# Fitting a nanobody to the helices of a SnoaL-like protein

A largely helical surface of glutamines, small hydrophobic patches and exposed acids poses an awkward chemical problem: a binder must cover the greasy parts while replacing the water it strips from the polar ones. Here that surface belonged to a SnoaL-like domain-containing protein from Lentilactobacillus, possibly one domain of a longer chain. All structures and binding outcomes below were predicted by a model, and none was measured at the bench.

Target sequence: MSEKEQTINQYFQLSDQASKSQAALHSIIELFADDAEIFGATGETCAGTKAITNFFTDFFNRNVKLKHLCHVFMADNHYKAEWAVSGQKKTGDLFALHGYDTYEFDSTNHIKYLKVTIAN

Starting nanobody: QVQLVESGGGLVQAGGSLRLSCAVSGRTDNYLPMGWFRQAPGKEREFVATIYRVKGTKLYADSVKGRFTISRDTAKNMVFLQMNSLKIEDTALYYCAVEKLEPDDDDDDYEVIIYWGQGTQVTVSS

Modelled complex:
């Protein structure tokens, strides 16, 4: 398993903990380059550590429980992940989503680009 | 199976310096942080410093900021705390801590568990 694949798998494992662990939340942020960009499923765009920190902090603070399954693969010269998540919001509402991530890495193996797409 | 052994504590005069070391054995995740906590007599254990392992981001308690420096040696699986300008109120038992993602009893579920060392005593005298 490549270092990039290991990073993506770890991102999903940490995502299941970040709503209840500040260490997991900050460890997710640590995976991203200082100048990384995230393109979220609803059109939100984040660039740089401050915006990425706010993005993940806001997302994980809205949830009490998350459980991801993921499959990391290569397509179109990019690392990608197909994922499914079930979760419970702090409001008590349950949800489930299916989606895809596209990743790019910098020369130090930090995530430089992440695009999130919800599948229909 | 994670074990932590602290060393470097001792008696030092106020204004002096000490360097604490923590040797970590056993398998640890490269993505969760390592750090130091302390407990003074009659007080609860408090956070001192944390270092994240991917980019090396460091966090400190306000009470030690500018005086203490956390660092690590990845090859030797060690974490250090350089303590300068020590004050009497820094007197405490200092604990090394490592966070690890562990499976729980419910199979397929995971949680973050903190592993602690036995502590090393730091005593600052006037």
């Amino acid at each position: 398993m490549s270092e990039k694949e290991q990073t993506i798998n770890q991102y999903f494992q940490l995502s299941d903990q970040a709503s209840k662990s500040q260490a997991a939340l900050h460890s997710i942020i640590e995976l991203f380059a200082d100048d990384a960009e995230i393109f979220g499923a609803t059109g939100e765009t984040c660039a740089g550590t401050k915006a990425i920190t706010n993005f993940f902090t806001d997302f994980f603070n809205r949830n009490v429980k998350l459980k991801h399954l993921c499959h990391v693969f290569m397509a179109d010269n990019h690392y990608k992940a197909e994922w499914a998540v079930s979760g419970q919001k702090k409001t008590g509402d349950l949800f489930a989503l299916h989606g895809y991530d596209t990743y790019e890495f910098d020369s130090t193996n930090h995530i430089k680009y992440l695009k999130v797409t919800i599948a229909n | 199976q994670v074990q932590l052994v602290e060393s470097g504590g001792g008696l030092v005069q106020a204004g002096g310096s000490l360097r604490l070391s923590c040797a970590v054995s056993g398998r640890t995740d490269n993505y969760l942080p390592m750090g130091w906590f302390r407990q003074a007599p009659g007080k609860e254990r408090e956070f001192v410093a944390t270092i994240y392992r991917v980019k090396g981001t460091k966090l400190y308690a306000d009470s030690v900021k500018g005086r203490f420096t956390i660092s690590r040696d990845t090859a030797k699986n060690m974490v250090f705390l350089q303590m300068n300008s020590l004050k009497i109120e820094d007197t405490a038992l200092y604990y090394c801590a490592v966070e690890k993602l562990e499976p729980d009893d419910d199979d397929d579920d995971y949680e973050v568990i903190i592993y602690w060392g036995q502590g090393t005593q730091v005593t600052v005298s006037s």

Residues are numbered sequentially along each chain, without an antibody numbering scheme. Every swap was made in the nanobody, and each variant was compared with the parent sequence, the best design up to that point.

## Variant 1: Thr57→Leu

Thr57, in CDR2, hydrogen-bonded to the target's Glu30. With leucine there, the nanobody was predicted to bind far worse, and the model could not place it reliably. A larger, greasy side chain probably fitted poorly beside the carboxylate.

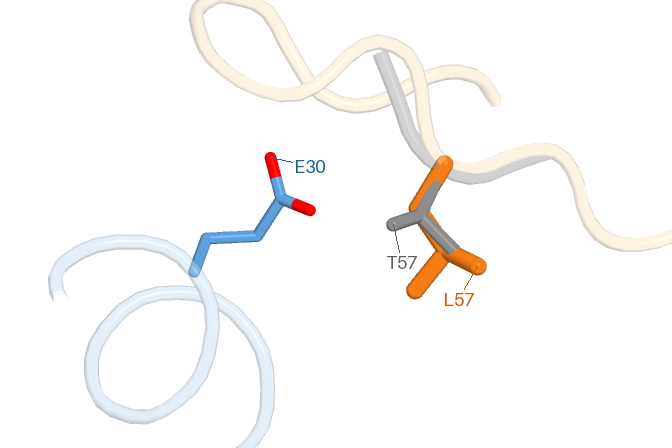
Thr57→Leu near Glu30, overlaid on the parent's pose, with the old side chain gray, the new one orange and the target blue. Dashes in these pictures mark polar contacts in a single prediction; only those that persist from model to model count as bonds in the text.

## Variant 2: Lys55→Tyr

Lys55 of CDR2 lay against the target's Glu30 and His110 and formed a salt bridge with Asp34. It also hydrogen-bonded to the backbone of Phe32 and, through its own backbone, to Glu30. Tyrosine brought a large predicted loss, with no dependable binding geometry. A neutral ring cannot supply a salt bridge, which was likely part of the cost.

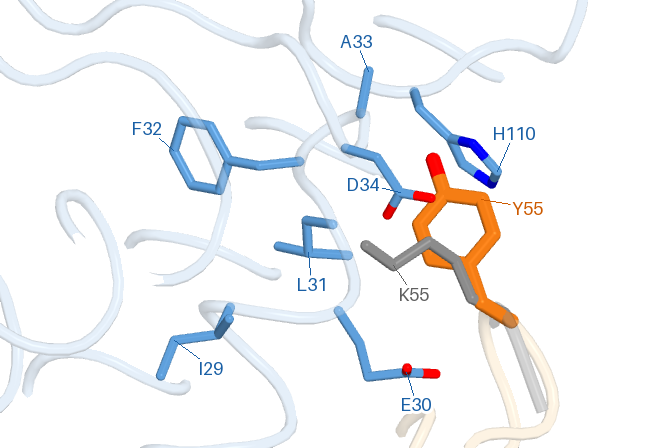
Lys55→Tyr overlaid on the parent's pose, with target residues Glu30, Phe32, Asp34 and His110.

## Variant 3: Leu32→Gln

Leu32, in CDR1, rested against the target's Leu14. The glutamine variant was much less likely to bind, by the model, and its placement was uncertain. An amide presumably made a poor substitute in a leucine-to-leucine contact.

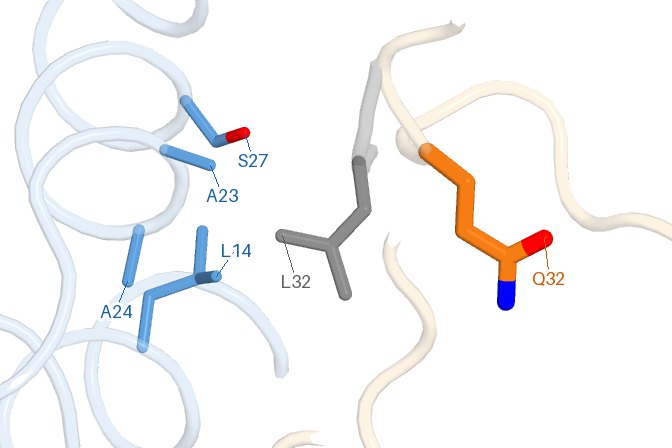
Leu32→Gln with the target's Leu14, Ala23, Ala24 and Ser27.

## Variant 4: Leu59→Trp

Leu59 of CDR2 had no consistent contact with the target. The tryptophan variant was predicted to bind more tightly and became the parent sequence. Trp59 lay against the target's His26, suggesting that the broad indole reached a surface leucine could not. In CDR3, Tyr110 picked up the target's Gln13, while Leu101 let go of Gln17.

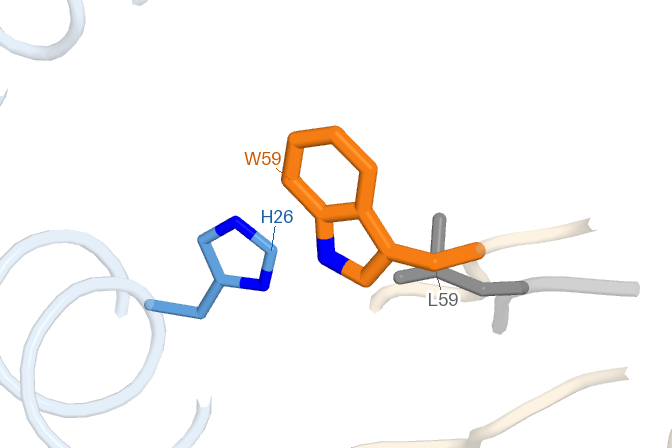
Leu59→Trp beside the target's His26.

## Variant 5: Leu101→Met

Leu101, in CDR3, now touched the target's Gln13 and Leu14. Methionine was predicted to bind worse and was dropped. It kept both neighbors and added Gln17, so the contacts did not explain the loss. The compact, branched shape of leucine may simply have fitted better.

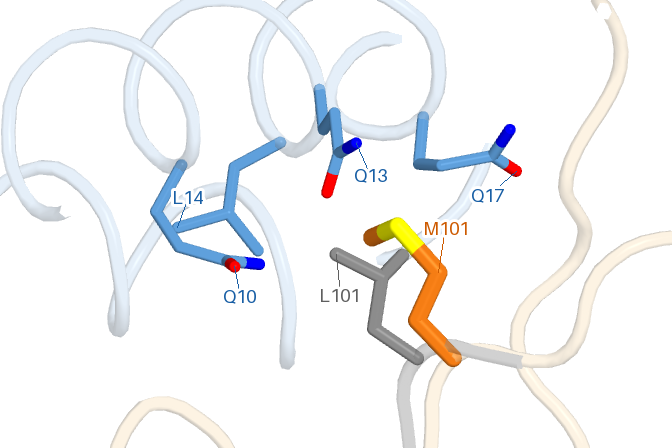
Leu101→Met with the target's Gln10, Gln13, Leu14 and Gln17.

## Variant 6: Leu32→Met + Trp59→Gln + Leu101→Asp

In the parent, Leu32 touched the target's Leu14 and Ala23, Trp59 covered His26, and Leu101 met Gln13 and Leu14. The combination was a large predicted loss and yielded no trustworthy complex. Removing the indole and bringing a charge near Leu14 were both plausible causes, but the swaps could not be separated.

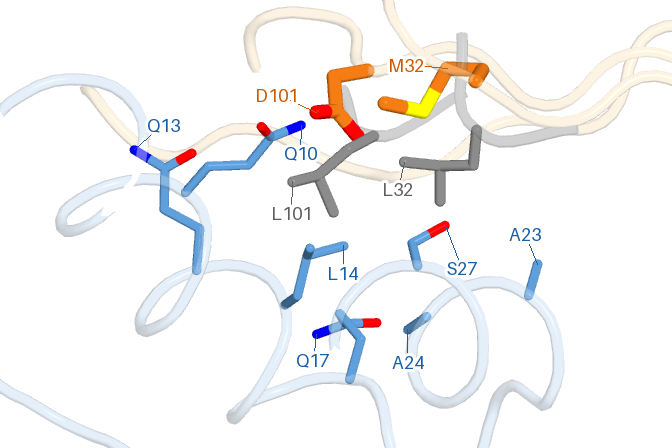
Leu101→Asp + Leu32→Met overlaid on the parent's pose, near the target's Gln13, Leu14 and Ala23.

## Variant 7: Gly56→Arg

The backbone of Gly56, in CDR2, hydrogen-bonded to the target's Glu30. The arginine variant was predicted to bind far more weakly. Despite its opposite charge, Arg56 only grazed Glu30, while Lys55 lost the target's His110 and Thr57 lost a backbone hydrogen bond to Glu30. The turn probably relied on a conformation that glycine adopts easily.

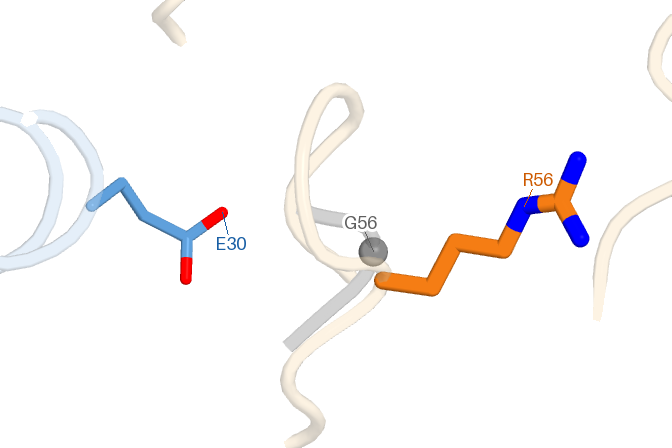
Gly56→Arg beside the target's Glu30.

## Variant 8: Lys55→Arg + Leu101→Ser + Val112→Phe

Lys55 held its network with the target's Glu30, Phe32, Asp34 and His110. Leu101 touched Gln13 and Leu14, and Val112 of CDR3 touched Gln17 and Ser21. This variant was far less likely to bind, by the model, which settled on no clear arrangement. Keeping a positive charge at position 55 did not save it, although lost hydrophobic surface at 101 or added bulk at 112 could have been responsible.

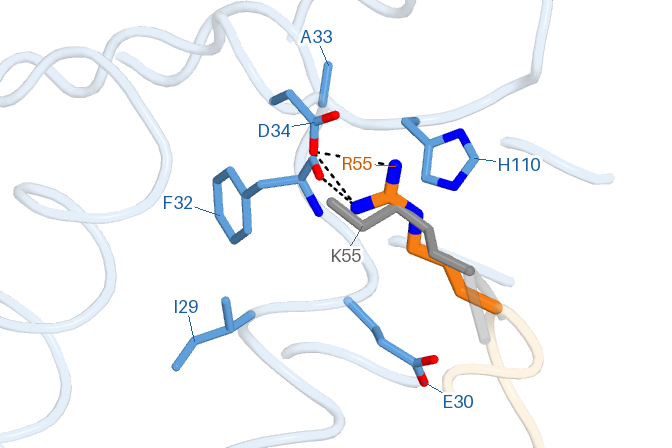
Lys55→Arg with the target's Glu30, Phe32, Asp34 and His110.

## Variant 9: Tyr52→Trp + Asp109→Ser + Tyr110→Ala

Tyr52 of CDR2 lay along the target's Ala23, His26 and Glu30, hydrogen-bonding to His26. In CDR3, Asp109 formed a salt bridge with the target's Lys67, while Tyr110 touched Gln13 and made a backbone hydrogen bond to Gln17. Predicted binding was far worse, with no reliable pose to inspect. A hydroxyl, a charge and a ring had been removed together, and any of them might have mattered.

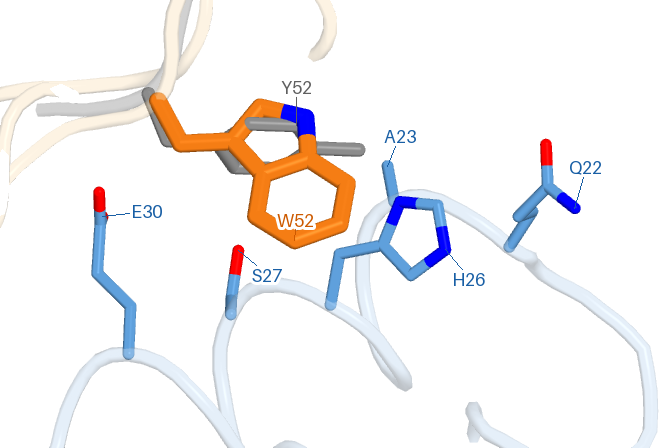
Tyr52→Trp overlaid on the parent's pose, with the target's Ala23, His26, Ser27 and Glu30.

## Variant 10: Glu99→Phe

Glu99, in CDR3, sat against the target's Ala23. Phenylalanine left predicted binding essentially unchanged, so the parent stayed. Phe99 also touched Ala23, and the surrounding changes may have cancelled out. Tyr31, Val54 and Leu101 gained contact with the target's Leu14, Leu31 and Gln17, respectively, while Leu32 and Tyr52 lost Ala23 and Val54 lost its backbone hydrogen bond to Glu30.

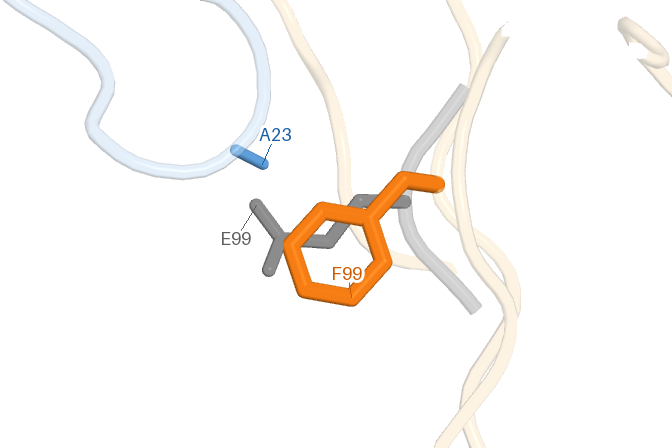
Glu99→Phe beside the target's Ala23.

## Variant 11: Pro33→Gly + Val54→Ile + Glu99→Phe

Pro33 of CDR1 and Glu99 both touched the target's Ala23. Val54 of CDR2 rested on Glu30 and hydrogen-bonded to it through the backbone. Together the swaps gave a predicted gain, and all were carried forward.

Ile54 and Phe99 kept their predecessors' contacts, whereas Gly33 had no lasting one. Leu32 traded the target's Ala23 for Ser27, Val112 gained Ala24, and Gly56 lost its hydrogen bond to Glu30. Since Phe99 alone had been neutral, the gain probably needed at least one of the other swaps, perhaps by letting the loops settle differently.

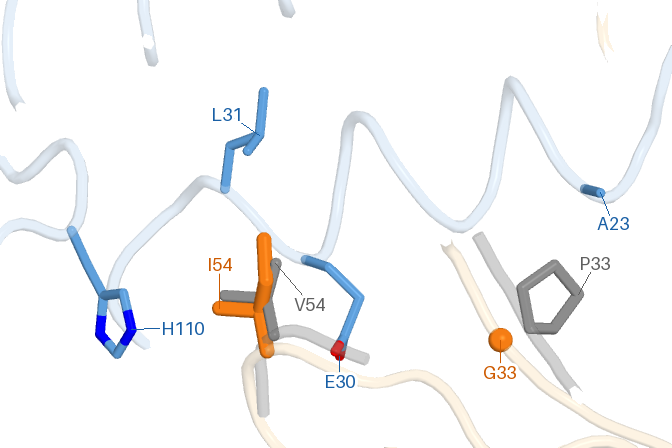
Val54→Ile + Pro33→Gly with the target's Ala23, Glu30, Leu31 and His110.

## Variant 12: Leu32→Met + Tyr52→Lys + Glu111→Thr

Leu32 touched the target's Leu14 and Ser27, Tyr52 still spanned Ala23, His26 and Glu30, and Glu111 of CDR3 only brushed Gln17. The variant was predicted to bind much more weakly and could not be docked convincingly. Losing the ring at 52 or the branched leucine at 32 could account for that, though neither swap was tested alone.

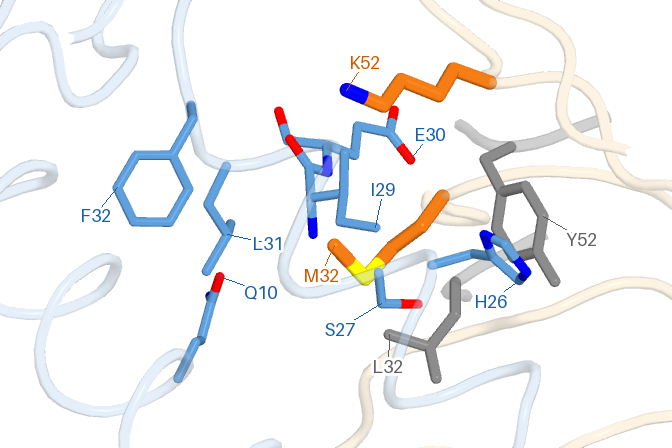
Tyr52→Lys + Leu32→Met with target residues including His26, Ser27 and Glu30.

## Variant 13: Leu101→Arg

In this parent, Leu101 touched only the target's Leu14. Arginine caused a large predicted loss and left the binding mode unresolved. A long, charged side chain was probably ill suited to that hydrophobic spot, where even methionine had fallen short.

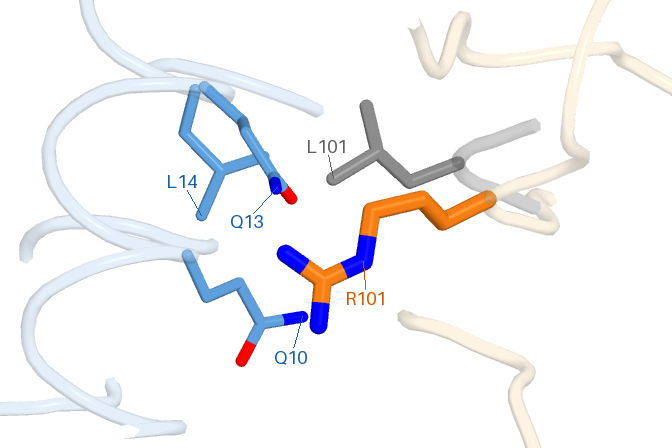
Leu101→Arg overlaid on the parent's pose, with the target's Gln10, Gln13 and Leu14.

## Variant 14: Lys55→Tyr

Lys55 still engaged the target's Glu30, Phe32, Asp34 and His110. In this newer background, tyrosine was again predicted to bind far worse. Tyr55 kept the contacts with Glu30 and His110, including the backbone hydrogen bond, but lost the Asp34 salt bridge and the bond to the Phe32 backbone. Tyr52 also slipped off Glu30. Filling the space was apparently no replacement for lysine's charged amino group.

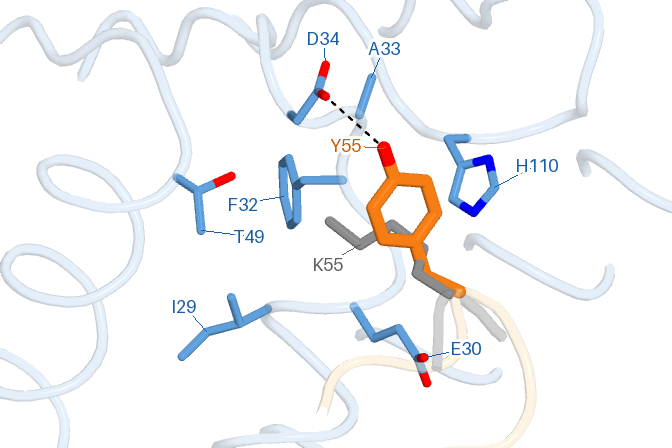
Lys55→Tyr with the target's Glu30, Phe32, Asp34 and His110.

## Variant 15: Thr57→Gly

Thr57 was hydrogen-bonded to the target's Glu30. The glycine variant was predicted to bind better and became the parent sequence. Gly57 bonded to Glu30 through its backbone, and Gly56 regained its own backbone bond. The threonine hydroxyl was thus dispensable. Taken with the leucine result, this suggested that less bulk let the turn close around the carboxylate.

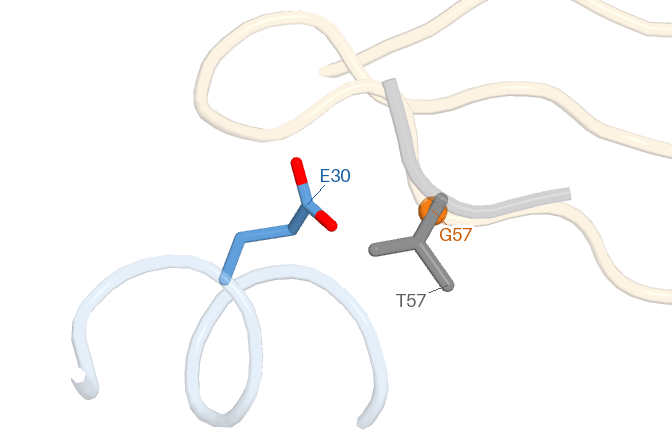
Thr57→Gly beside the target's Glu30.

## The resulting nanobody

Variant 15 was the best overall, carrying Pro33→Gly + Val54→Ile + Thr57→Gly + Leu59→Trp + Glu99→Phe. It was predicted to bind far better than the starting nanobody, with a confidently modelled interface.

Final sequence: QVQLVESGGGLVQAGGSLRLSCAVSGRTDNYLGMGWFRQAPGKEREFVATIYRIKGGKWYADSVKGRFTISRDTAKNMVFLQMNSLKIEDTALYYCAVFKLEPDDDDDDYEVIIYWGQGTQVTVSS

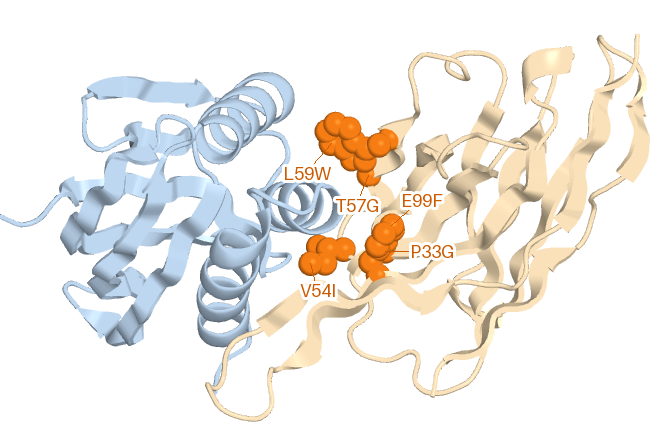
The final complex, with the target pale blue, the nanobody pale orange and the side chains that differ from the start as orange spheres.

## What this target asks of a binder

The predictions favored a CDR2 turn that offered backbone hydrogen bonds from positions 54 to 57 to the target's Glu30, with glycines at 56 and 57. Lysine was preferred at 55, reaching Asp34 and the backbone of Phe32. Tryptophan at 59 was favored too, and ultimately covered the target's His26, Ile29 and Thr53. Leucines at 32 and 101 suited the target's Leu14.

The nanobody's Tyr52 lay over His26, while Asp109, Tyr110 and Val112 engaged the target's Lys67, Gln13 and Gln17. These were changed only in combinations, so their individual worth remained uncertain, as did that of Gly33 and Ile54.

The predictions argued against bulky side chains at 56 or 57, tyrosine in place of Lys55, and polar or charged residues facing Leu14.